# An antibody Fv against a HicB family protein

The starting design is an antibody Fv that lies across a helix, a strand and the adjoining loops of a HicB family protein from Desulfovibrionaceae. All structures and outcomes here are model predictions, not experimental results.

Target: MDNATCYAVYKGYCLVCSAEEDGTLHGRIDGIRDIVTFHAATPEALQIAFEEAVEDYLAVCQESCLPPDVPA

Starting design: VH: QVQLVQSGAEVKKPGASVKVSCKASGYTFTSYAMHWVRQAPGQGLEWIGYIKPERGIAYYNQKFKNRVTMTRDTSTSTAYMELSRLRSEDTAVYYCARGSEEDDYVSDAMEIWGQGTTLTVSS VL: DIQMTQSPSSLSASVGDRVTITCKASQSLLSRGKNYLNWYQQKPGKAPKLLIYAASSLQSGVPSRFSGSGSGTDFTLTISPVQAEDFATYYCQQSYLPHRTFGAGTKLELK

Predicted structure:
């Protein structure tokens, strides 16, 4: 059972993250129906990966002519 | 020349995890999406997800929520798929497949396929 | 999610026949003039092989006896004339959404 905490916000989307046993940080975009993940070795790199993932998600939605899910 | 070579067959017990590798050669690894698809015995194809290797952004079939992790190592041109909390219904052949579009993953088809990795999950 | 319904689930044919296989999507796959529908062939024990992309575009190295047609929600794969090497299972697959889905497959068997 995980309590999702918003670590950061970018363009209204929330970063939810966790650490693996090997120290790798895993992130996902919270509040959307698609499952979109990314990972990084440091919190700074994770923030960059998060912003890039949000931009990627928005571009994918635009190409498919689908409105993106509204951030929670 | 373009080739995807997957790791060997795996036998696991329920509750374990498996990590399958897919080594790419003959093309620019970071320029194409890598898909994972599975096929249970006698069944059709089921899409698991894809990863964009340049930045490691991954999109997943929601059916596998919280059980699948896709990663890659750009220095070895290798993609990985890890499936945790294995069940008997995860018994399948797992394929990696390269997308067809350089730097445009929205419209891509799965053009180049690995040989498949057989996973058997049994008690 | 987009459901892909293939029919028939299986059919029998002789070498030289014309065969059609249909695929219906639960929503339109058309965007900006392109249909995001692909067709694959799979023989037992082998990985799938891409035949048709964008509904009607023939993949390099695929014989011209394979053709794809249709738009929006209704798509057809045609094999004419069927050759001995074409007995296999065929899958349609949508790439319109990030979440890809396949049809259940159509097995083409020798009569």
């Amino acid at each position: 059972m995980d309590n999702a905490t918003c670590y950061a916000v970018y363009k209204g989307y929330c970063l939810v993250c966790s650490a693996e046993e090997d120290g790798t940080l895993h992130g996902r975009i919270d509040g959307i129906r698609d499952i979109v993940t990314f990972h990084a070795a440091t919190p700074e790199a994770l923030q960059i990966a998060f912003e890039e993932a949000v931009e990627d998600y928005l571009a994918v939605c635009q190409e498919s002519c689908l409105p993106p899910d509204v951030p929670a | 020349q373009v080739q995807l070579v997957q790791s060997g067959a795996e036998v696991k017990k329920p509750g374990a995890s498996v990590k399958v590798s897919c080594k790419a050669s003959g093309y620019t690894f970071t320029s194409y999406a890598m898909h994972w698809v599975r096929q249970a015995p006698g069944q059709g194809l089921e899409w698991i997800g894809y990863i964009k290797p340049e930045r490691g952004i991954a999109y997943y079939n929601q059916k596998f929520k919280n059980r699948v992790t896709m990663t890659r190592d750009t220095s070895t041109s290798t993609a990985y798929m890890e499936l945790s909390r294995l069940r008997s219904e995860d018994t399948a052949v797992y394929y990696c497949a390269r997308g067809s579009e350089e730097d445009d993953y929205v419209s891509d088809a799965m053009e180049i396929w690995g040989q498949g990795t057989t996973l058997t999950v049994s008690s | 999610d987009i459901q892909m319904t293939q029919s028939p689930s299986s059919l029998s044919a002789s070498v030289g026949d014309r065969v059609t296989i249909t695929c219906k999507a639960s929503q339109s796959l058309l965007s900006r003039g392109k249909n995001y529908l692909n067709w694959y062939q799979q023989k037992p024990g082998k990985a799938p092989k891409l035949l048709i992309y964008a509904a009607s575009s023939l993949q390099s190295g695929v014989p011209s006896r394979f053709s794809g047609s249709g738009s929006g929600t209704d798509f057809t794969l045609t094999i004419s004339p069927v050759q001995a090497e074409d007995f296999a299972t065929y899958y349609c697959q949508q790439s319109y959404l990030p979440h890809r889905t396949f049809g259940a497959g159509t097995k083409l068997e020798l009569k």

Numbering is sequential along each chain. Heavy-chain CDR-H2 and the neighbouring framework pair backbones with target Ile35 and Thr37 and reach the helix at Glu52 and Asp56. CDR-H3 and the light-chain loops gather around the helix's far end. Each round modifies the parent, the best design so far.

## CDR-H2 and the target helix

Round 1 combines heavy-chain Gly56→Leu and Tyr59→Ile with light-chain Arg32→Lys. Gly56 grazes the target strand, Tyr59 rests on target Val36 and hydrogen-bonds to Asp56 and the Tyr57 backbone, and Arg32 bonds to the backbone of target Gln62 and Glu63. The predicted effect is negative. The variant cannot be placed reliably, though isoleucine could not supply tyrosine's side-chain hydrogen bonds.

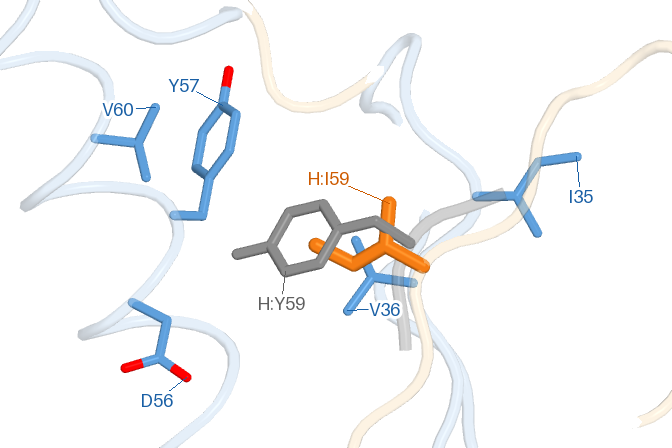
Heavy-chain Tyr59→Ile, with the old side chain gray, the new one orange, and target residues including Val36, Asp56 and Tyr57 blue. Here and below, any dashes link polar atoms that lie close in one sampled model; a bond that most other predictions lack is treated as absent in the text.

Round 2 makes heavy-chain Arg55→Tyr and Tyr59→Gly, plus light-chain Ser31→Tyr. Arg55 forms a salt bridge with target Glu52, Tyr59 spans strand and helix, and Ser31 skims the helix's end. The variant is predicted to bind far worse. Its position is uncertain; losing the ring at heavy-chain 59 may leave a cavity.

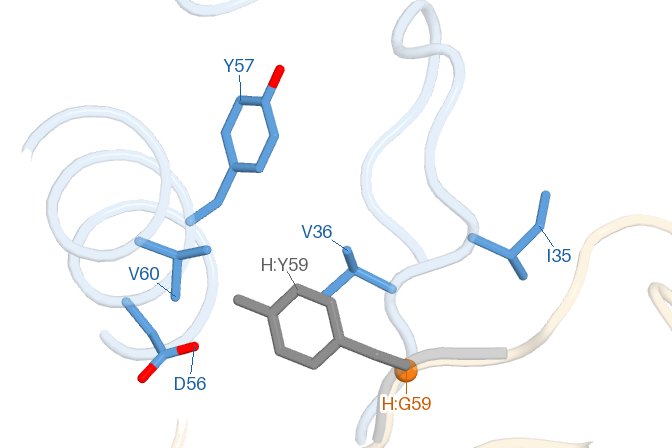
Heavy-chain Tyr59→Gly, overlaid on the parent's pose near target Val36, Asp56 and Tyr57.

Round 3 pairs heavy-chain Tyr59→His, beside target Asp56, with heavy-chain Val106→Ile, where valine touches target Val60 and Glu63. This is a much poorer predicted binder, with no dependable pose. Histidine may be too short to reach tyrosine's partners.

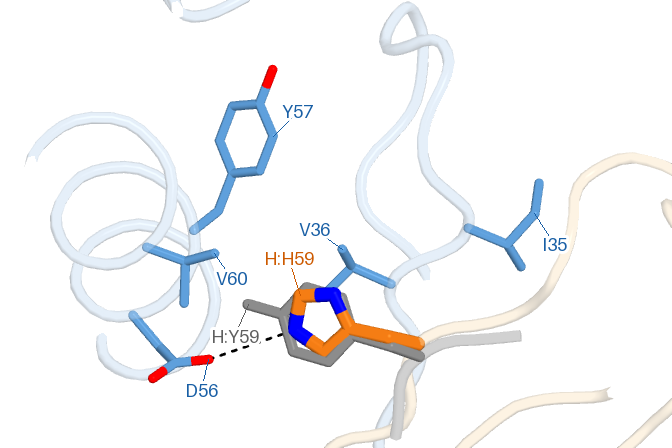
Heavy-chain Tyr59→His beside target Val36, Asp56 and Tyr57.

Round 4 introduces heavy-chain Gly56→Asn and Val106→Trp with light-chain Arg32→Thr. The glycine lies near target Thr37, while the valine and arginine both meet target Glu63. The set is predicted to be deleterious. Asn56 remains peripheral and Trp106 hydrogen-bonds to target Glu63, but Thr32 loses arginine's bonds to the target backbone, a plausible cost.

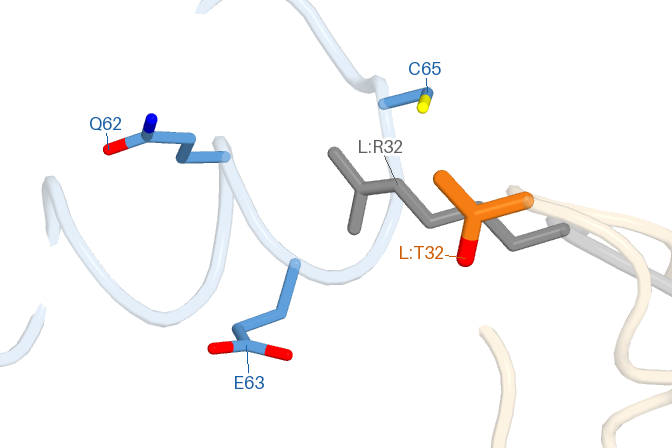
Light-chain Arg32→Thr near target Gln62, Glu63 and Cys65.

Round 5 changes partners of target Asp56 through heavy-chain Lys52→Leu and Tyr59→Trp; the lysine supplies a salt bridge, the tyrosine a hydrogen bond. The design is predicted to bind more weakly. No trustworthy pose emerges, perhaps because both charge and hydroxyl are gone.

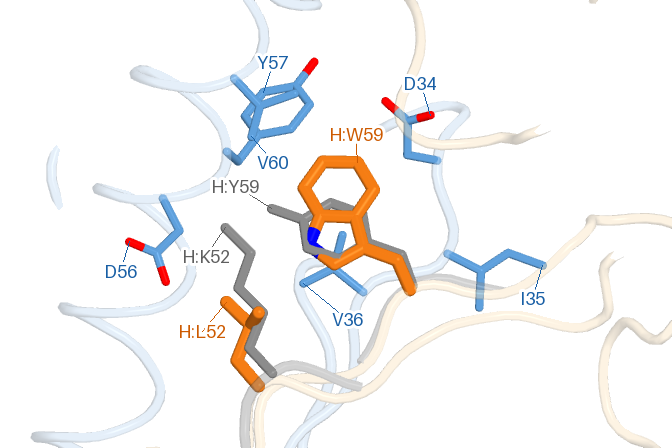
Heavy-chain Tyr59→Trp and Lys52→Leu around target Val36, Asp56 and Val60.

Round 6 makes heavy-chain Arg55→Lys, Ile57→Val and Ala58→Leu. Arg55 pairs with target Glu52, Ile57 covers target Ala53 and Asp56, and Ala58 shares a backbone hydrogen bond with target Thr37. The predicted effect is strongly negative. Without a reliable structure, the cause remains unclear.

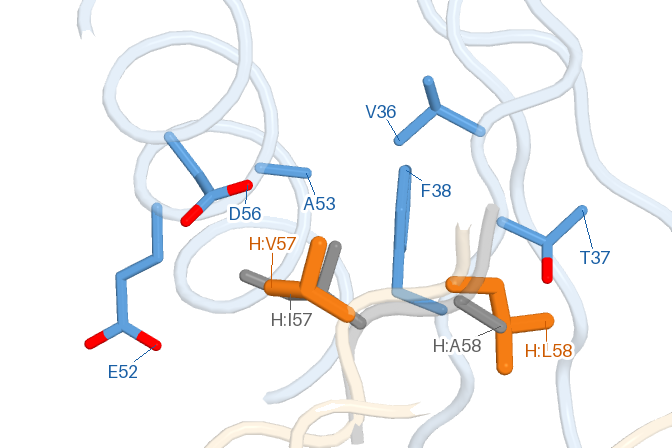
Heavy-chain Ile57→Val and Ala58→Leu, overlaid on the parent's pose near target Thr37, Ala53 and Asp56.

Round 7 tries heavy-chain Lys52→Arg and Ala58→Ile, at contacts with target Asp56 and Thr37 respectively. The pair is predicted to be roughly neutral, so the starting design remains the parent. The salt bridge and backbone bond both survive, probably because arginine keeps the charge and isoleucine the main-chain groups.

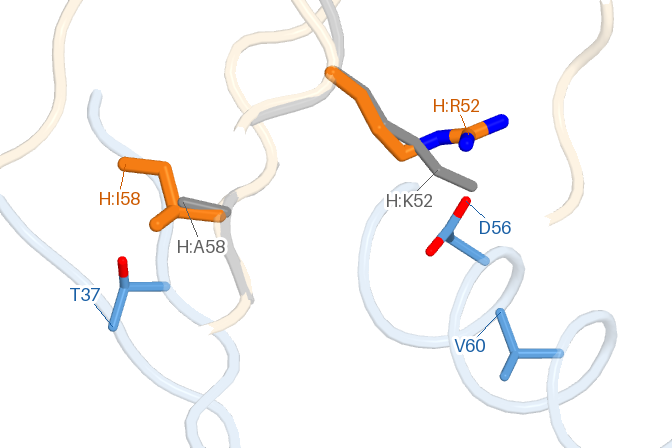
Heavy-chain Ala58→Ile and Lys52→Arg with target Thr37, Asp56 and Val60.

## The light-chain loops and the helix's end

Round 8 joins heavy-chain Arg55→Lys to light-chain Tyr96→Leu. Arg55 bridges to target Glu52, and Tyr96 hydrogen-bonds with target Ser64. The variant is predicted to bind better and becomes the parent. Lys55 touches Glu52 without the salt bridge, while Leu96 keeps its backbone bond and settles against Ser64. Closer packing may help, but either substitution could be responsible.

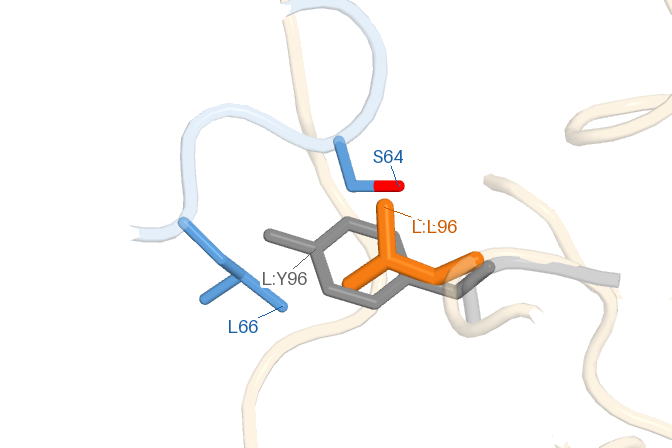
Light-chain Tyr96→Leu beside target Ser64 and Leu66.

Round 9 combines heavy-chain Ala58→Ile, at the backbone pairing with target Thr37, and light-chain Tyr36→Arg, where tyrosine has no lasting contact. The predicted effect is positive, and both are carried forward. Ile58 preserves the pairing, and Arg36 just reaches target Glu63. Attraction to the acidic helix is plausible, though neither change is tested alone.

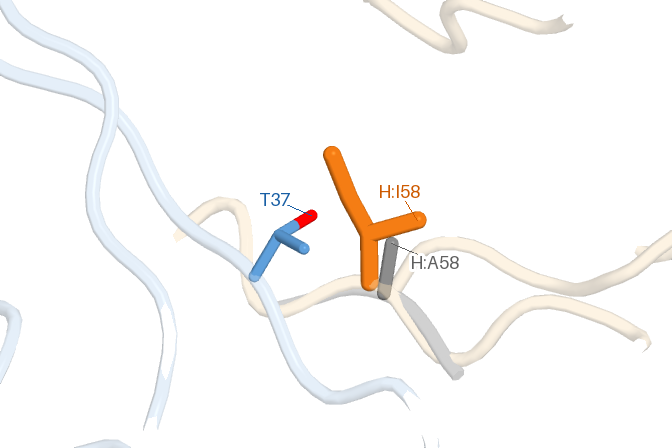
Heavy-chain Ala58→Ile next to target Thr37.

Round 10 makes light-chain Ser31→Ala and His99→Arg. Ser31 now touches target Ser64 and bonds to the Glu63 backbone; His99 has no consistent partner. This better predicted binder becomes the parent. Ala31 nestles against target Ser64 and Cys65, and Arg99 forms a salt bridge with target Asp34, which may add an anchor in the loop before the strand.

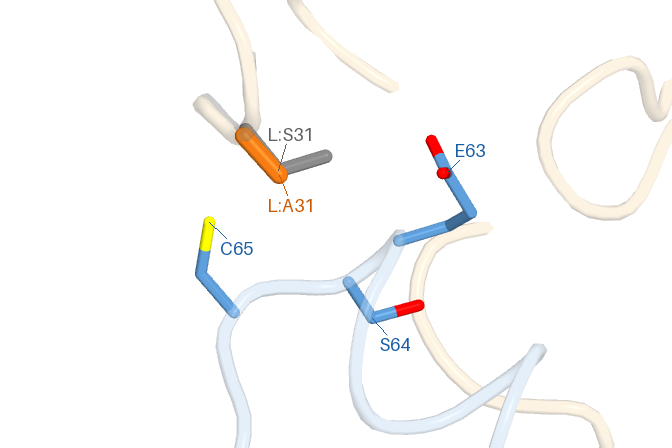
Light-chain Ser31→Ala with target Glu63, Ser64 and Cys65.

Round 11 tests light-chain Ala31→Phe and Arg32→Gly. Ala31 contacts target Ser64 and Cys65, while Arg32 bonds to the target Gln62 backbone and pairs with Glu63. The variant is predicted to bind far more weakly and is dropped. Phe31 spreads over target Gln62 through Cys65, but Gly32 loses contact, suggesting that extra packing cannot replace arginine's polar interactions.

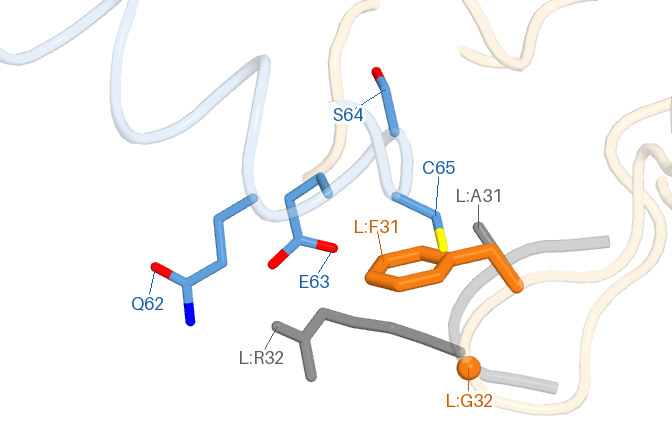
Light-chain Ala31→Phe and Arg32→Gly along target Gln62 through Cys65.

## The heavy-chain loops across helix and strand

Round 12 brings heavy-chain Lys52→Arg and Glu101→Arg. Lys52 bridges to target Asp56, whereas Glu101 makes no persistent contact. Predicted binding is essentially unchanged, and the parent stays. Arg52 keeps the bridge and Arg101 finds no partner, so added positive charge probably needs suitable placement to help.

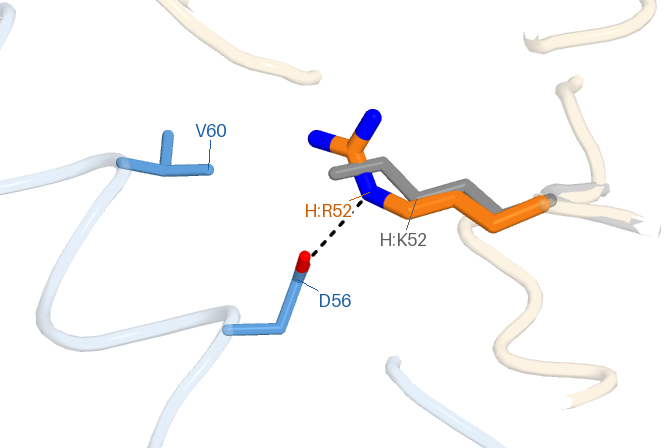
Heavy-chain Lys52→Arg near target Asp56 and Val60.

Round 13 pairs heavy-chain Tyr105→Phe with light-chain Leu96→Gln. Tyr105 lies over target Ala59, Val60 and Glu63, and Leu96 against target Ser64 and Leu66. The pair is predicted to be about neutral and is not kept. Phe105 retains only Glu63, while Gln96 gains a hydrogen bond to the Ser64 backbone, perhaps offsetting the lost packing.

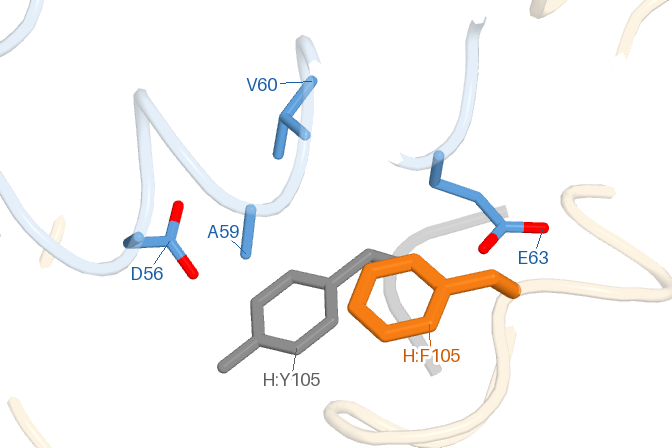
Heavy-chain Tyr105→Phe with target Ala59, Val60 and Glu63.

Round 14 introduces heavy-chain Lys55→Asn and Ile58→Asn, at contacts with target Glu52 and the Thr37 backbone. The result is a poorer predicted binder, leaving the parent in place. Asn58 keeps the backbone bond, but Asn55 scarcely reaches Glu52. Lost reach and charge may matter, as may asparagine's weaker preference for extended strands.

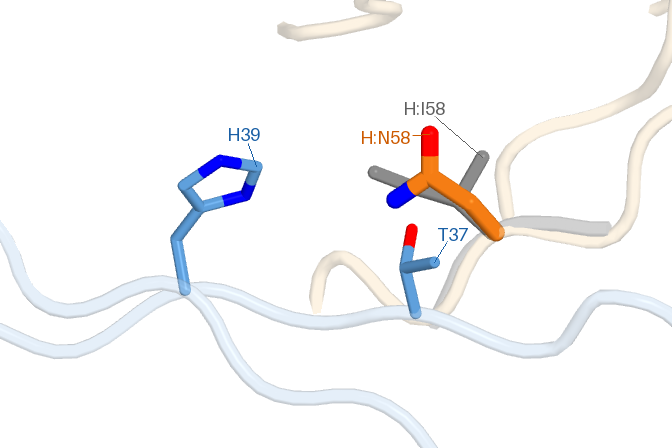
Heavy-chain Ile58→Asn beside target Thr37 and His39.

Round 15 makes heavy-chain Ile57→Leu and Tyr59→Leu. Ile57 sits on target Ala53 and Asp56, and Tyr59 hydrogen-bonds to target Asp56 and Tyr57. The pair is predicted to be strongly deleterious and is discarded. Leu57 keeps the same partners, while Leu59 touches target Asp34 and Val36 but loses the bonds to the helix, the likelier cost.

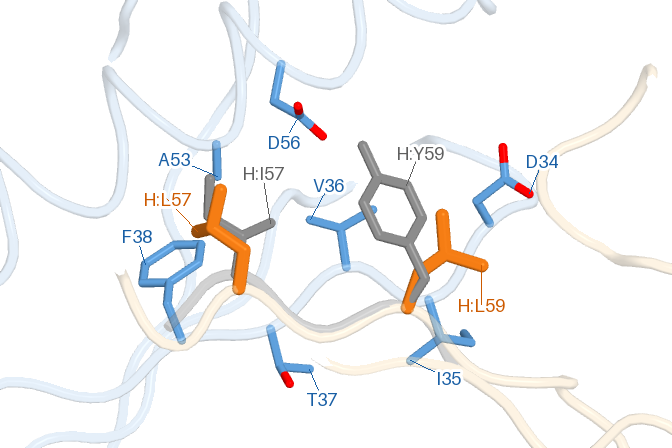
Heavy-chain Ile57→Leu and Tyr59→Leu among target Asp34, Val36, Ala53 and Asp56.

Round 16 combines heavy-chain Lys52→Arg and Val106→Ser with light-chain Arg100→Leu. Lys52 pairs with target Asp56, Val106 touches target Glu63, and Arg100 has no stable contact. The variant is predicted to bind more tightly and is adopted. These positions' contacts are unchanged and do not explain the gain. Elsewhere, heavy-chain Ile57, Tyr59 and Gln62 add interactions with target Glu52, Tyr57 and Arg33 respectively, hinting at a subtle repositioning.

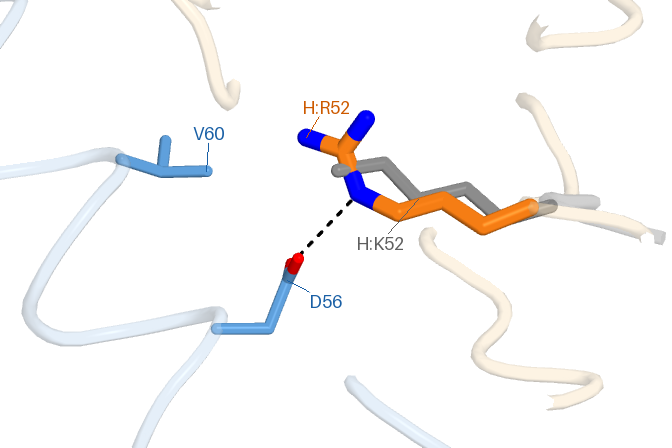
Heavy-chain Lys52→Arg with target Asp56 and Val60.

## The whole interface

The best design overall comes from round 16: VH: QVQLVQSGAEVKKPGASVKVSCKASGYTFTSYAMHWVRQAPGQGLEWIGYIRPEKGIIYYNQKFKNRVTMTRDTSTSTAYMELSRLRSEDTAVYYCARGSEEDDYSSDAMEIWGQGTTLTVSS VL: DIQMTQSPSSLSASVGDRVTITCKASQSLLARGKNRLNWYQQKPGKAPKLLIYAASSLQSGVPSRFSGSGSGTDFTLTISPVQAEDFATYYCQQSLLPRLTFGAGTKLELK

It carries heavy-chain Lys52→Arg, Arg55→Lys, Ala58→Ile and Val106→Ser, with light-chain Ser31→Ala, Tyr36→Arg, Tyr96→Leu, His99→Arg and Arg100→Leu. It is predicted to bind far better than the start, through a confidently modelled interface.

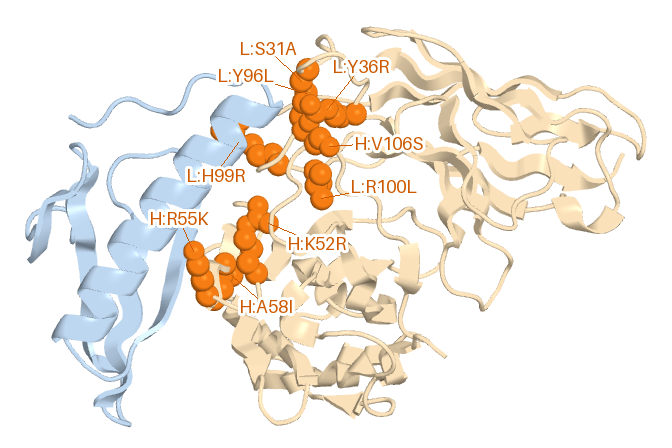
The final complex, with the target pale blue, the binder pale orange, and side chains that differ from the start as orange spheres.

The predictions favor long, positive side chains placed beside the target's acids: heavy-chain 52 at Asp56, heavy-chain 55 near Glu52, light-chain 32 and 36 at Glu63, and light-chain 99 at Asp34. They also favor tyrosine at heavy-chain 59, linking strand to helix, flanked by backbone pairing from heavy-chain 58 and 60. Heavy-chain Ile57 and Tyr105 cover the helix, while nonpolar light-chain Ala31 and Leu96 fit around target Ser64.

The changes to avoid are replacing heavy-chain Tyr59 or light-chain Arg32, and removing the charge at heavy-chain 52 or 55. Every variant that does so is predicted to bind worse, although each carries other substitutions, so these preferences rest on recurring patterns rather than isolated tests.